The target is a DUF2129 domain-containing protein from Bacillota.

Target sequence: MDQRRIQVIVYTRKSSVQQKLSQFGHVVYVSKKMNYVCLYINEKQKDSIISKIKNLHGIQKIELGPEVLEAIK

Starting antibody Fv, numbered sequentially along each chain: VH: EVQLVESGGGLIQPGGSLRLSCAASGFPIYHYFMSWVRQAPGKGLEWVSVIISRTVAEYADSVKGRFTISRDNSKNTLYLQMSSLRAEDTAVYYCARDDGGYLDYWGQGTMVTVSS VL: DIQMTQSPFTLSASVGDRVTITCRASQSVTYYVNWYQQKPGKAPKLLIYAASKLASGVPSRFSGSESGTDFTLTISSLQPEDFATYYCQQTYIIPLTFGQGTKVEIK

Backbone model:
């Protein structure tokens, strides 16, 4: 069974919020200069996860990328 | 089969411009991050740039403002536009597929020599 | 920026030896460290990702481990084809920095 993942870019200046984002998915990159965290989230949980992230204090912006099939491990 | 083929390298004078291409096959490049990594003769690897999304790219400080990473999804090709080239930009330039933080496939590289 | 300090710079070893190469990150990168092998005139090849996971097709004599900010690549029994330069890379915080490399030589 292939899983689908979605790239999410979460903009926030708060380091404590950046650290919490790992609980929602796999963190790929952190940019201190552009104040974002890039992570993969499970496509089936997209709406739930985005809603939870939006409720965190200090979220400036959320961008969604394409769905990408995750390799079966 | 995944393949990456770089082209566009050559000899260029300081201050010149050059565009590198990386033709990808076996996967759609927009499904992955794509990176450029360079290696000066006899030296180690240096990360140059990654394209993260249509609107987000990151650059090493040494090239920021002079290099632009881009891609053409219809041609499945990654580009590196280099301008204001310096002698210290002399290197083999590799493109690499970036699968969420690790570079699992690399091209064989294209040599850029910046010399008067 | 995160620095990856790799040691040793050069290592001489015999076929069959256990070889250990270390990278130290200047701050926490969690498990986001990769190891690459590069032979002269060739592109690098991914060996280890996420500190300890073996890349596809890589022999089981290669392994990776972590302790805090120290990351280790081990070759349990060096083979003739393992003479190469090895690089670590952190991929947690941009810019995505490499170690300076470790050249493994026969003898």
């Amino acid at each position: 069974m292939d899983q689908r993942r979605i790239q999410v870019i979460v903009y926030t200046r708060k380091s404590s919020v950046q650290q919490k984002l790992s609980q929602f998915g796999h963190v790929v990159y952190v940019s201190k200069k552009m104040n974002y965290v890039c992570l993969y989230i499970n496509e089936k949980q997209k709406d739930s996860i985005i809603s939870k992230i939006k409720n965190l204090h200090g979220i400036q912006k959320i961008e969604l990328g394409p769905e990408v099939l995750e390799a079966i491990k | 089969e995944v393949q990456l083929v770089e082209s566009g390298g050559g000899l260029i004078q300081p201050g010149g411009s050059l565009r590198l291409s990386c033709a990808a096959s076996g996967f759609p490049i927009y499904h992955y991050f794509m990176s450029w990594v360079r290696q000066a003769p006899g030296k180690g690897l240096e990360w140059v740039s990654v394209i993260i999304s249509r609107t987000v790219a990151e650059y090493a400080d040494s090239v920021k403002g002079r290099f632009t990473i881009s891609r053409d999804n219809s041609k499945n090709t990654l580009y590196l536009q280099m301008s204001s080239l310096r002698a210290e930009d002399t290197a083999v330039y590799y493109c690499a597929r970036d699968d969420g933080g690790y570079l699992d496939y690399w091209g064989q590289g294209t040599m850029v020599t910046v010399s008067s | 920026d995160i620095q990856m300090t790799q040691s040793p710079f050069t290592l001489s070893a015999s076929v069959g030896d256990r070889v250990t190469i270390t990278c130290r990150a200047s701050q926490s990168v969690t498990y986001y460290v990769n190891w690459y092998q590069q032979k002269p005139g060739k592109a690098p090849k991914l060996l280890i990702y996420a500190a300890s996971k073996l890349a596809s097709g890589v022999p089981s004599r290669f392994s990776g481990s972590e302790s805090g900010t120290d990351f280790t690549l081990t070759i349990s029994s060096l083979q003739p084809e393992d003479f190469a330069t090895y690089y670590c890379q952190q991929t947690y915080i941009i810019p995505l920095t490499f170690g300076q490399g470790t050249k493994v030589e026969i003898k």

All structures and effects described here come from computation, not from experimental measurement.

## Design 1: heavy F33Y and E58M

Heavy F33, in CDR-H1, rests against target Q7, V28, Y29, C38 and Y40, while heavy E58, in CDR-H2, hydrogen-bonds to target S31 and Y36. With F33Y and E58M together, predicted affinity decreases sharply, and no reliable binding pose emerges. The added hydroxyl may crowd its site, and methionine cannot replace the carboxylate's hydrogen bonds, but either mutation could be responsible.

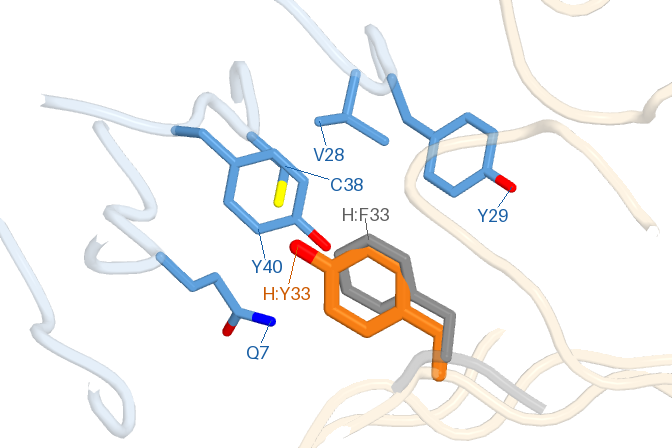
Heavy F33Y laid onto the earlier pose, with the old side chain gray, the new one orange, and target Q7, V28, Y29, C38 and Y40 blue. Only one of the repeated predictions is pictured each time, with dashes for its possible hydrogen bonds; the description keeps to bonds found in a majority of the models.

## Design 2: light L96E

L96E puts an acid in CDR-L3, where the leucine lies against target Y29. The design comes out far behind in the prediction and cannot be placed with confidence. Burying a charge beside an aromatic ring is probably too costly.

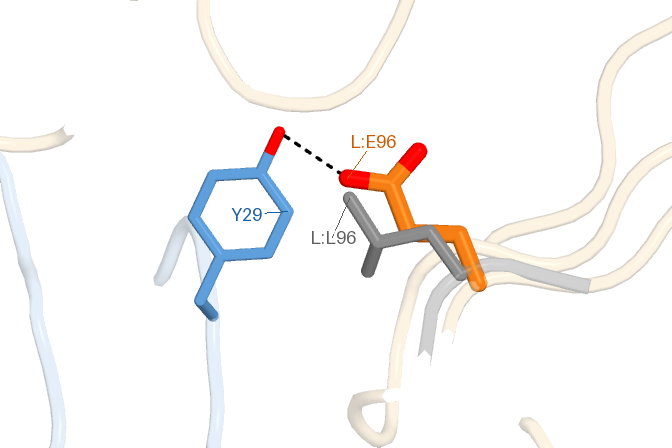
Light L96E beside target Y29.

## Design 3: heavy G100Y

Heavy G100, in CDR-H3, only grazes target H26, V28 and Y40 before becoming tyrosine. Predicted affinity increases, making this the incumbent. The new ring lies against target R5, H26 and Y40, although light Y32 loses its contact with target H26. The tyrosine likely covers surface that glycine left bare.

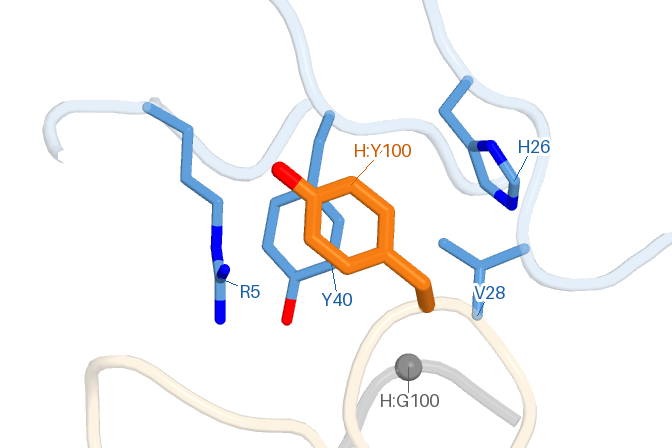
Heavy G100Y with target R5, H26, V28 and Y40.

## Design 4: heavy R54S and Y100M

R54S changes a CDR-H2 residue with no persistent target contact, and Y100M replaces the ring against target R5, H26 and Y40. The pair comes out behind in the prediction. Methionine keeps target H26 and Y40, and its backbone hydrogen-bonds to that histidine, but both it and heavy D99 lose hold of target R5. That may be the cost, though R54S could contribute.

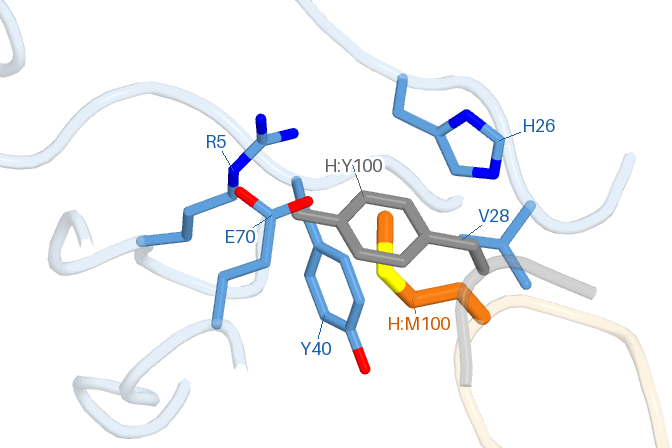
Heavy Y100M with target R5, H26, V28, Y40 and E70.

## Design 5: heavy Y100L

Y100L exchanges the tyrosine touching target R5, H26 and Y40 for a branched aliphatic side chain. Predicted affinity decreases steeply. With no trustworthy pose, there are no contacts to explain why, but this version of the antibody may rely on the ring's broad surface.

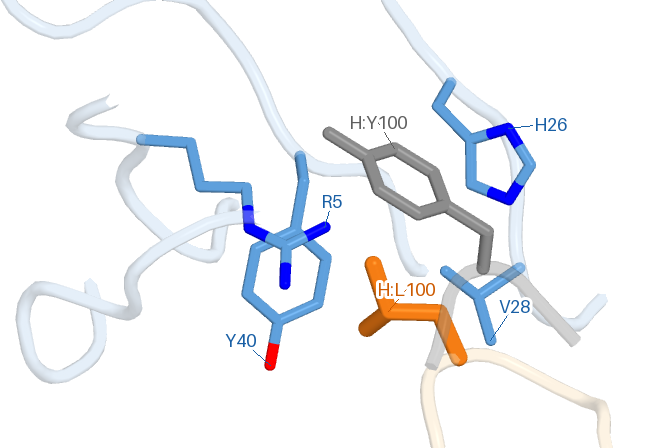
Heavy Y100L with target R5, H26, V28 and Y40.

## Design 6: heavy F33I and D98V

F33I shrinks the residue contacting target Q7, V28, Y29, C38 and Y40, and D98V removes a CDR-H3 hydrogen bond to target Y29. This combination comes out ahead in the prediction and becomes the incumbent. Heavy I33 contacts only target Y29, which heavy V98 just brushes, and the backbone of heavy G101 now hydrogen-bonds to it. Perhaps the target tyrosine settles better without a partly buried acid nearby, but neither mutation can be credited separately.

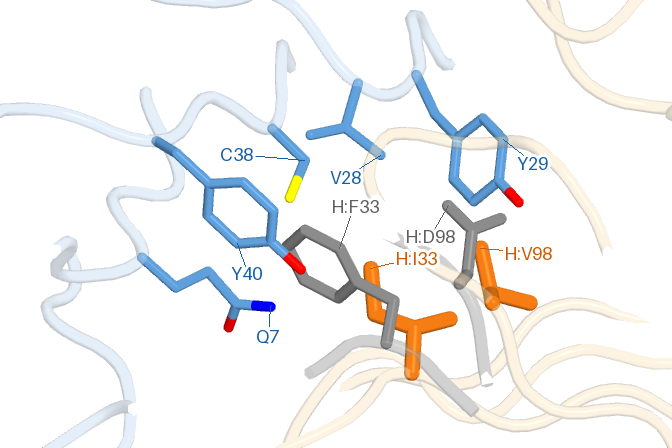
Heavy F33I and D98V with target Q7, V28, Y29, C38 and Y40.

## Design 7: light Y92A

Light Y92, in CDR-L3, leans on target V30 and forms a backbone-to-backbone hydrogen bond with it. Trimming it to alanine leaves predicted affinity essentially unchanged, so the incumbent stays. The side-chain contact goes but the hydrogen bond survives, while heavy V98 and light T91 close in on target Y29. The main chain seems to matter most here.

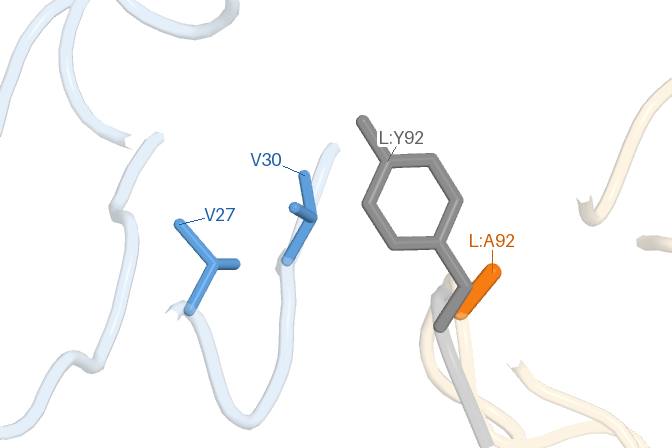
Light Y92A with target V27 and V30.

## Design 8: heavy Y100L with I33 and V98

Y100L is now made in the current incumbent, where the tyrosine reaches target I72 as well as R5, H26 and Y40. The two come out level in the prediction, and tyrosine is retained. Leucine holds only target H26 and Y40. The contrast with design 5 suggests that heavy I33 and V98 together make the interface less dependent on this ring.

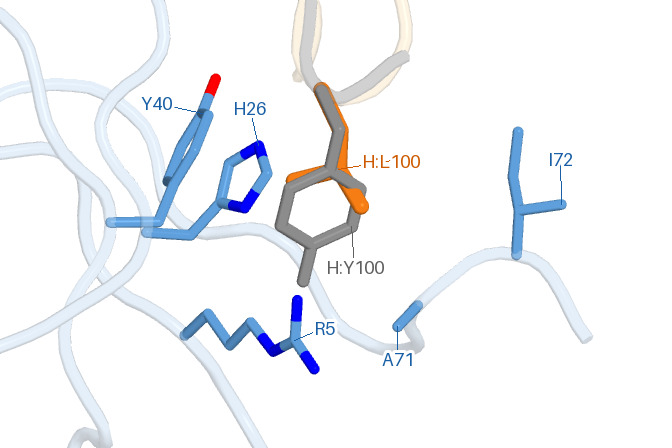
Heavy Y100L with target R5, H26, Y40, A71 and I72.

## Design 9: heavy H31Y

H31Y enlarges a CDR-H1 residue that skims target V68 and L69. Predicted affinity hardly moves, and the mutation is not kept. The tyrosine sits against target P66 and V68, and heavy Y100 gains target E70. Extra contact near the target's possibly flexible C-terminus may be worth little in itself.

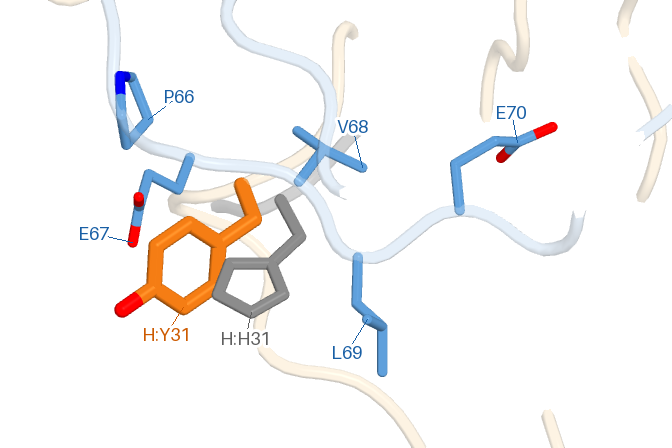
Heavy H31Y with target P66 through E70.

## Design 10: heavy I52N and S53L

In CDR-H2, heavy I52 touches target Y29, Y36 and C38, with a backbone hydrogen bond to Q7, while heavy S53 lightly meets target Q7 and I9. With I52N and S53L, the design comes out neither ahead nor behind in the prediction, and the incumbent stands.

Heavy N52 hydrogen-bonds to target Y29. Heavy L53 takes over the backbone bond to target Q7 and touches P66, and heavy R54 forms a salt bridge with target E63. However, heavy I33 and G101 lose target Y29, and heavy V56 loses target I9. Gains and losses apparently cancel.

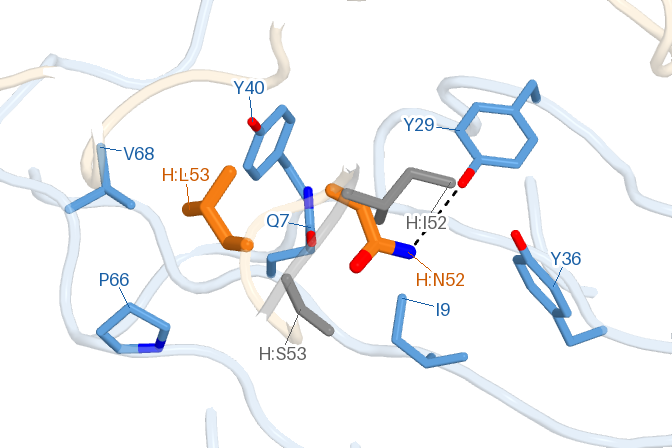
Heavy I52N and S53L with target residues including Q7, I9, Y29, Y36 and P66.

## Design 11: heavy D99A and light I94G

Heavy D99A removes a CDR-H3 salt bridge with target R5. Light I94G strips a CDR-L3 residue that touches target Y29 and bonds, backbone to backbone, with V30. Predicted affinity stays about the same, and neither is adopted.

Glycine preserves the backbone bond, and alanine makes only glancing contacts. Heavy V50 and E58 meet target Y29 as heavy I33 and G101 let go. Heavy I52 loses target Y36, and heavy P28 gains target L69. This repacking may compensate for the missing side chains.

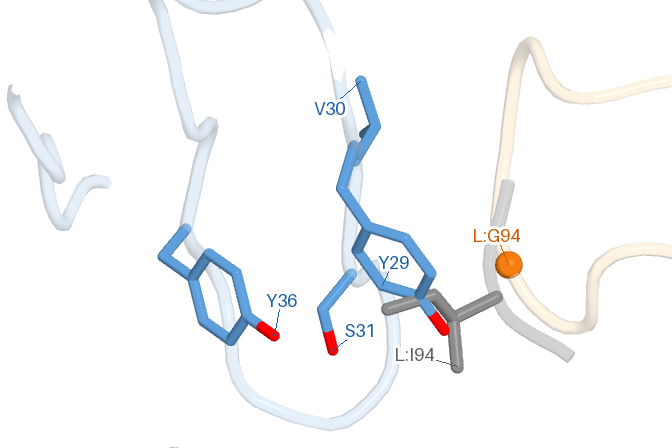
Light I94G with target Y29, V30, S31 and Y36.

## Design 12: light Y92R

Y92R puts a positive charge where the tyrosine touches target V30 and bonds to its backbone. The prediction shows no real change in affinity, so tyrosine stays. Arginine loses the packing but keeps the backbone bond. Light I94 gains target S31, and heavy G101 loses its bond to target Y29. As with alanine, the intact main-chain pairing probably explains the tolerance.

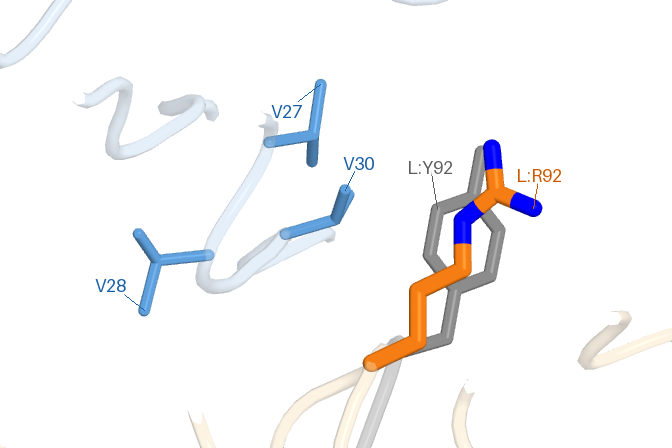
Light Y92R with target V27, V28 and V30.

## Design 13: heavy Y30I

Y30I alters a CDR-H1 residue in faint contact with target P66. It ties with the incumbent in the prediction and is set aside. Isoleucine touches the proline just as lightly, so neither side chain seems to contribute much.

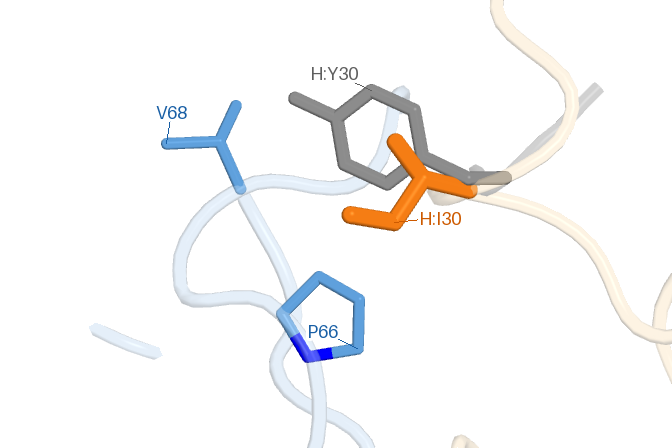
Heavy Y30I with target P66 and V68.

## Design 14: heavy E58D

E58D shortens the acid that hydrogen-bonds to target S31 and Y36 and lies against M34 and Y36. Predicted affinity decreases. Aspartate retains both hydrogen bonds and the target M34 contact, but no longer packs against target Y36. Glutamate's extra methylene probably lets it bond and pack at once.

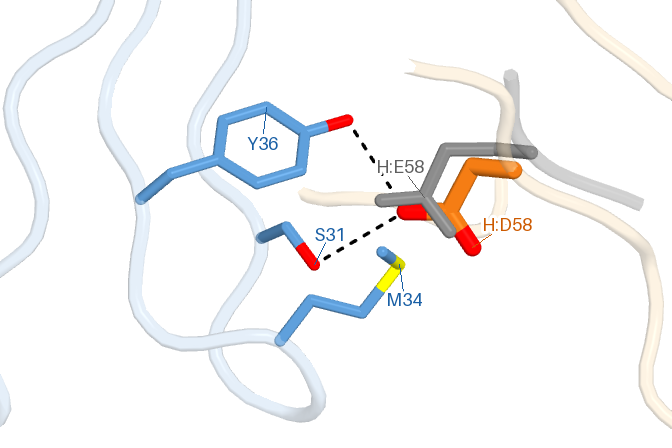
Heavy E58D with target S31, M34 and Y36.

## Design 15: heavy D99H

D99H replaces the aspartate paired with target R5. The histidine design comes out ahead in the prediction and becomes the incumbent. The salt bridge is gone, histidine just grazes target L69 and I72, and heavy P28 gains target L69. These contacts do not fully explain the gain, since the P28 contact also appears in design 11. Removing a negative charge near target E70 might help, though alanine, paired with light I94G, brings no benefit.

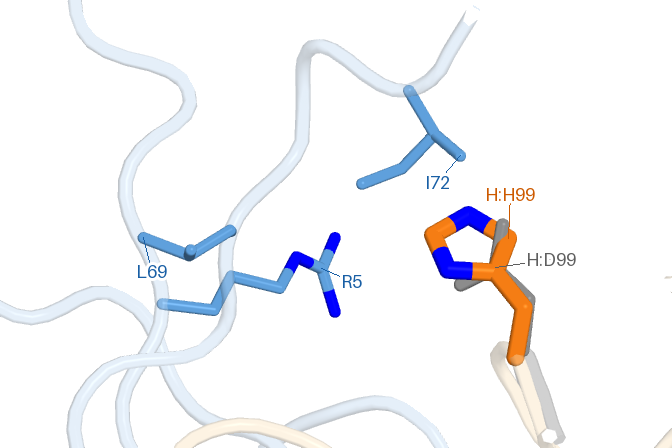
Heavy D99H with target R5, L69 and I72.

## What the target wants

The best design carries heavy F33I, D98V, D99H and G100Y. It comes out far ahead of the start in the prediction, with a confidently modelled interface.

Its sequence: VH: EVQLVESGGGLIQPGGSLRLSCAASGFPIYHYIMSWVRQAPGKGLEWVSVIISRTVAEYADSVKGRFTISRDNSKNTLYLQMSSLRAEDTAVYYCARVHYGYLDYWGQGTMVTVSS VL: DIQMTQSPFTLSASVGDRVTITCRASQSVTYYVNWYQQKPGKAPKLLIYAASKLASGVPSRFSGSESGTDFTLTISSLQPEDFATYYCQQTYIIPLTFGQGTKVEIK

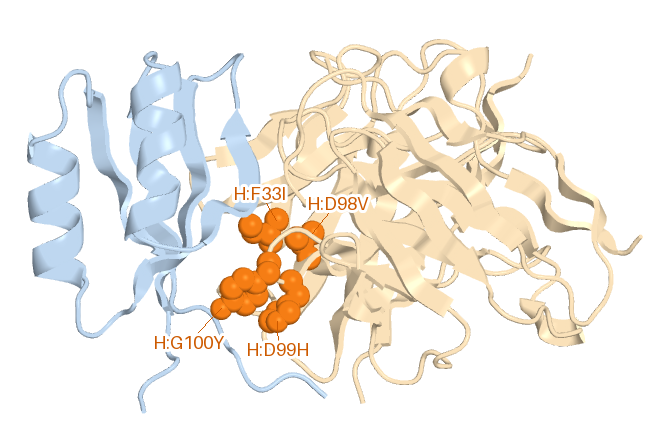
The final complex, with the target pale blue, the antibody pale orange, and side chains that differ from the start as orange spheres.

The predictions favor nonpolar side chains around target Y29: light L96 and I94, heavy I52, and heavy I33 paired with V98. They also favor backbone pairing between light positions 92 and 94 and target V30, where the side chains are more forgiving.

Glutamate is preferred at heavy 58, long enough to bond with target S31 and Y36 while packing against the ring. Tyrosine suits heavy 100, covering target R5, H26 and Y40, although leucine suffices once heavy I33 and V98 are present. At heavy 99, histidine is favored over keeping the salt bridge. The changes tried at heavy 30 and 31 make little difference.

The predictions argue against an acid at light 96, a shorter acid at heavy 58, glycine at heavy 100, and the combination of heavy F33Y and E58M.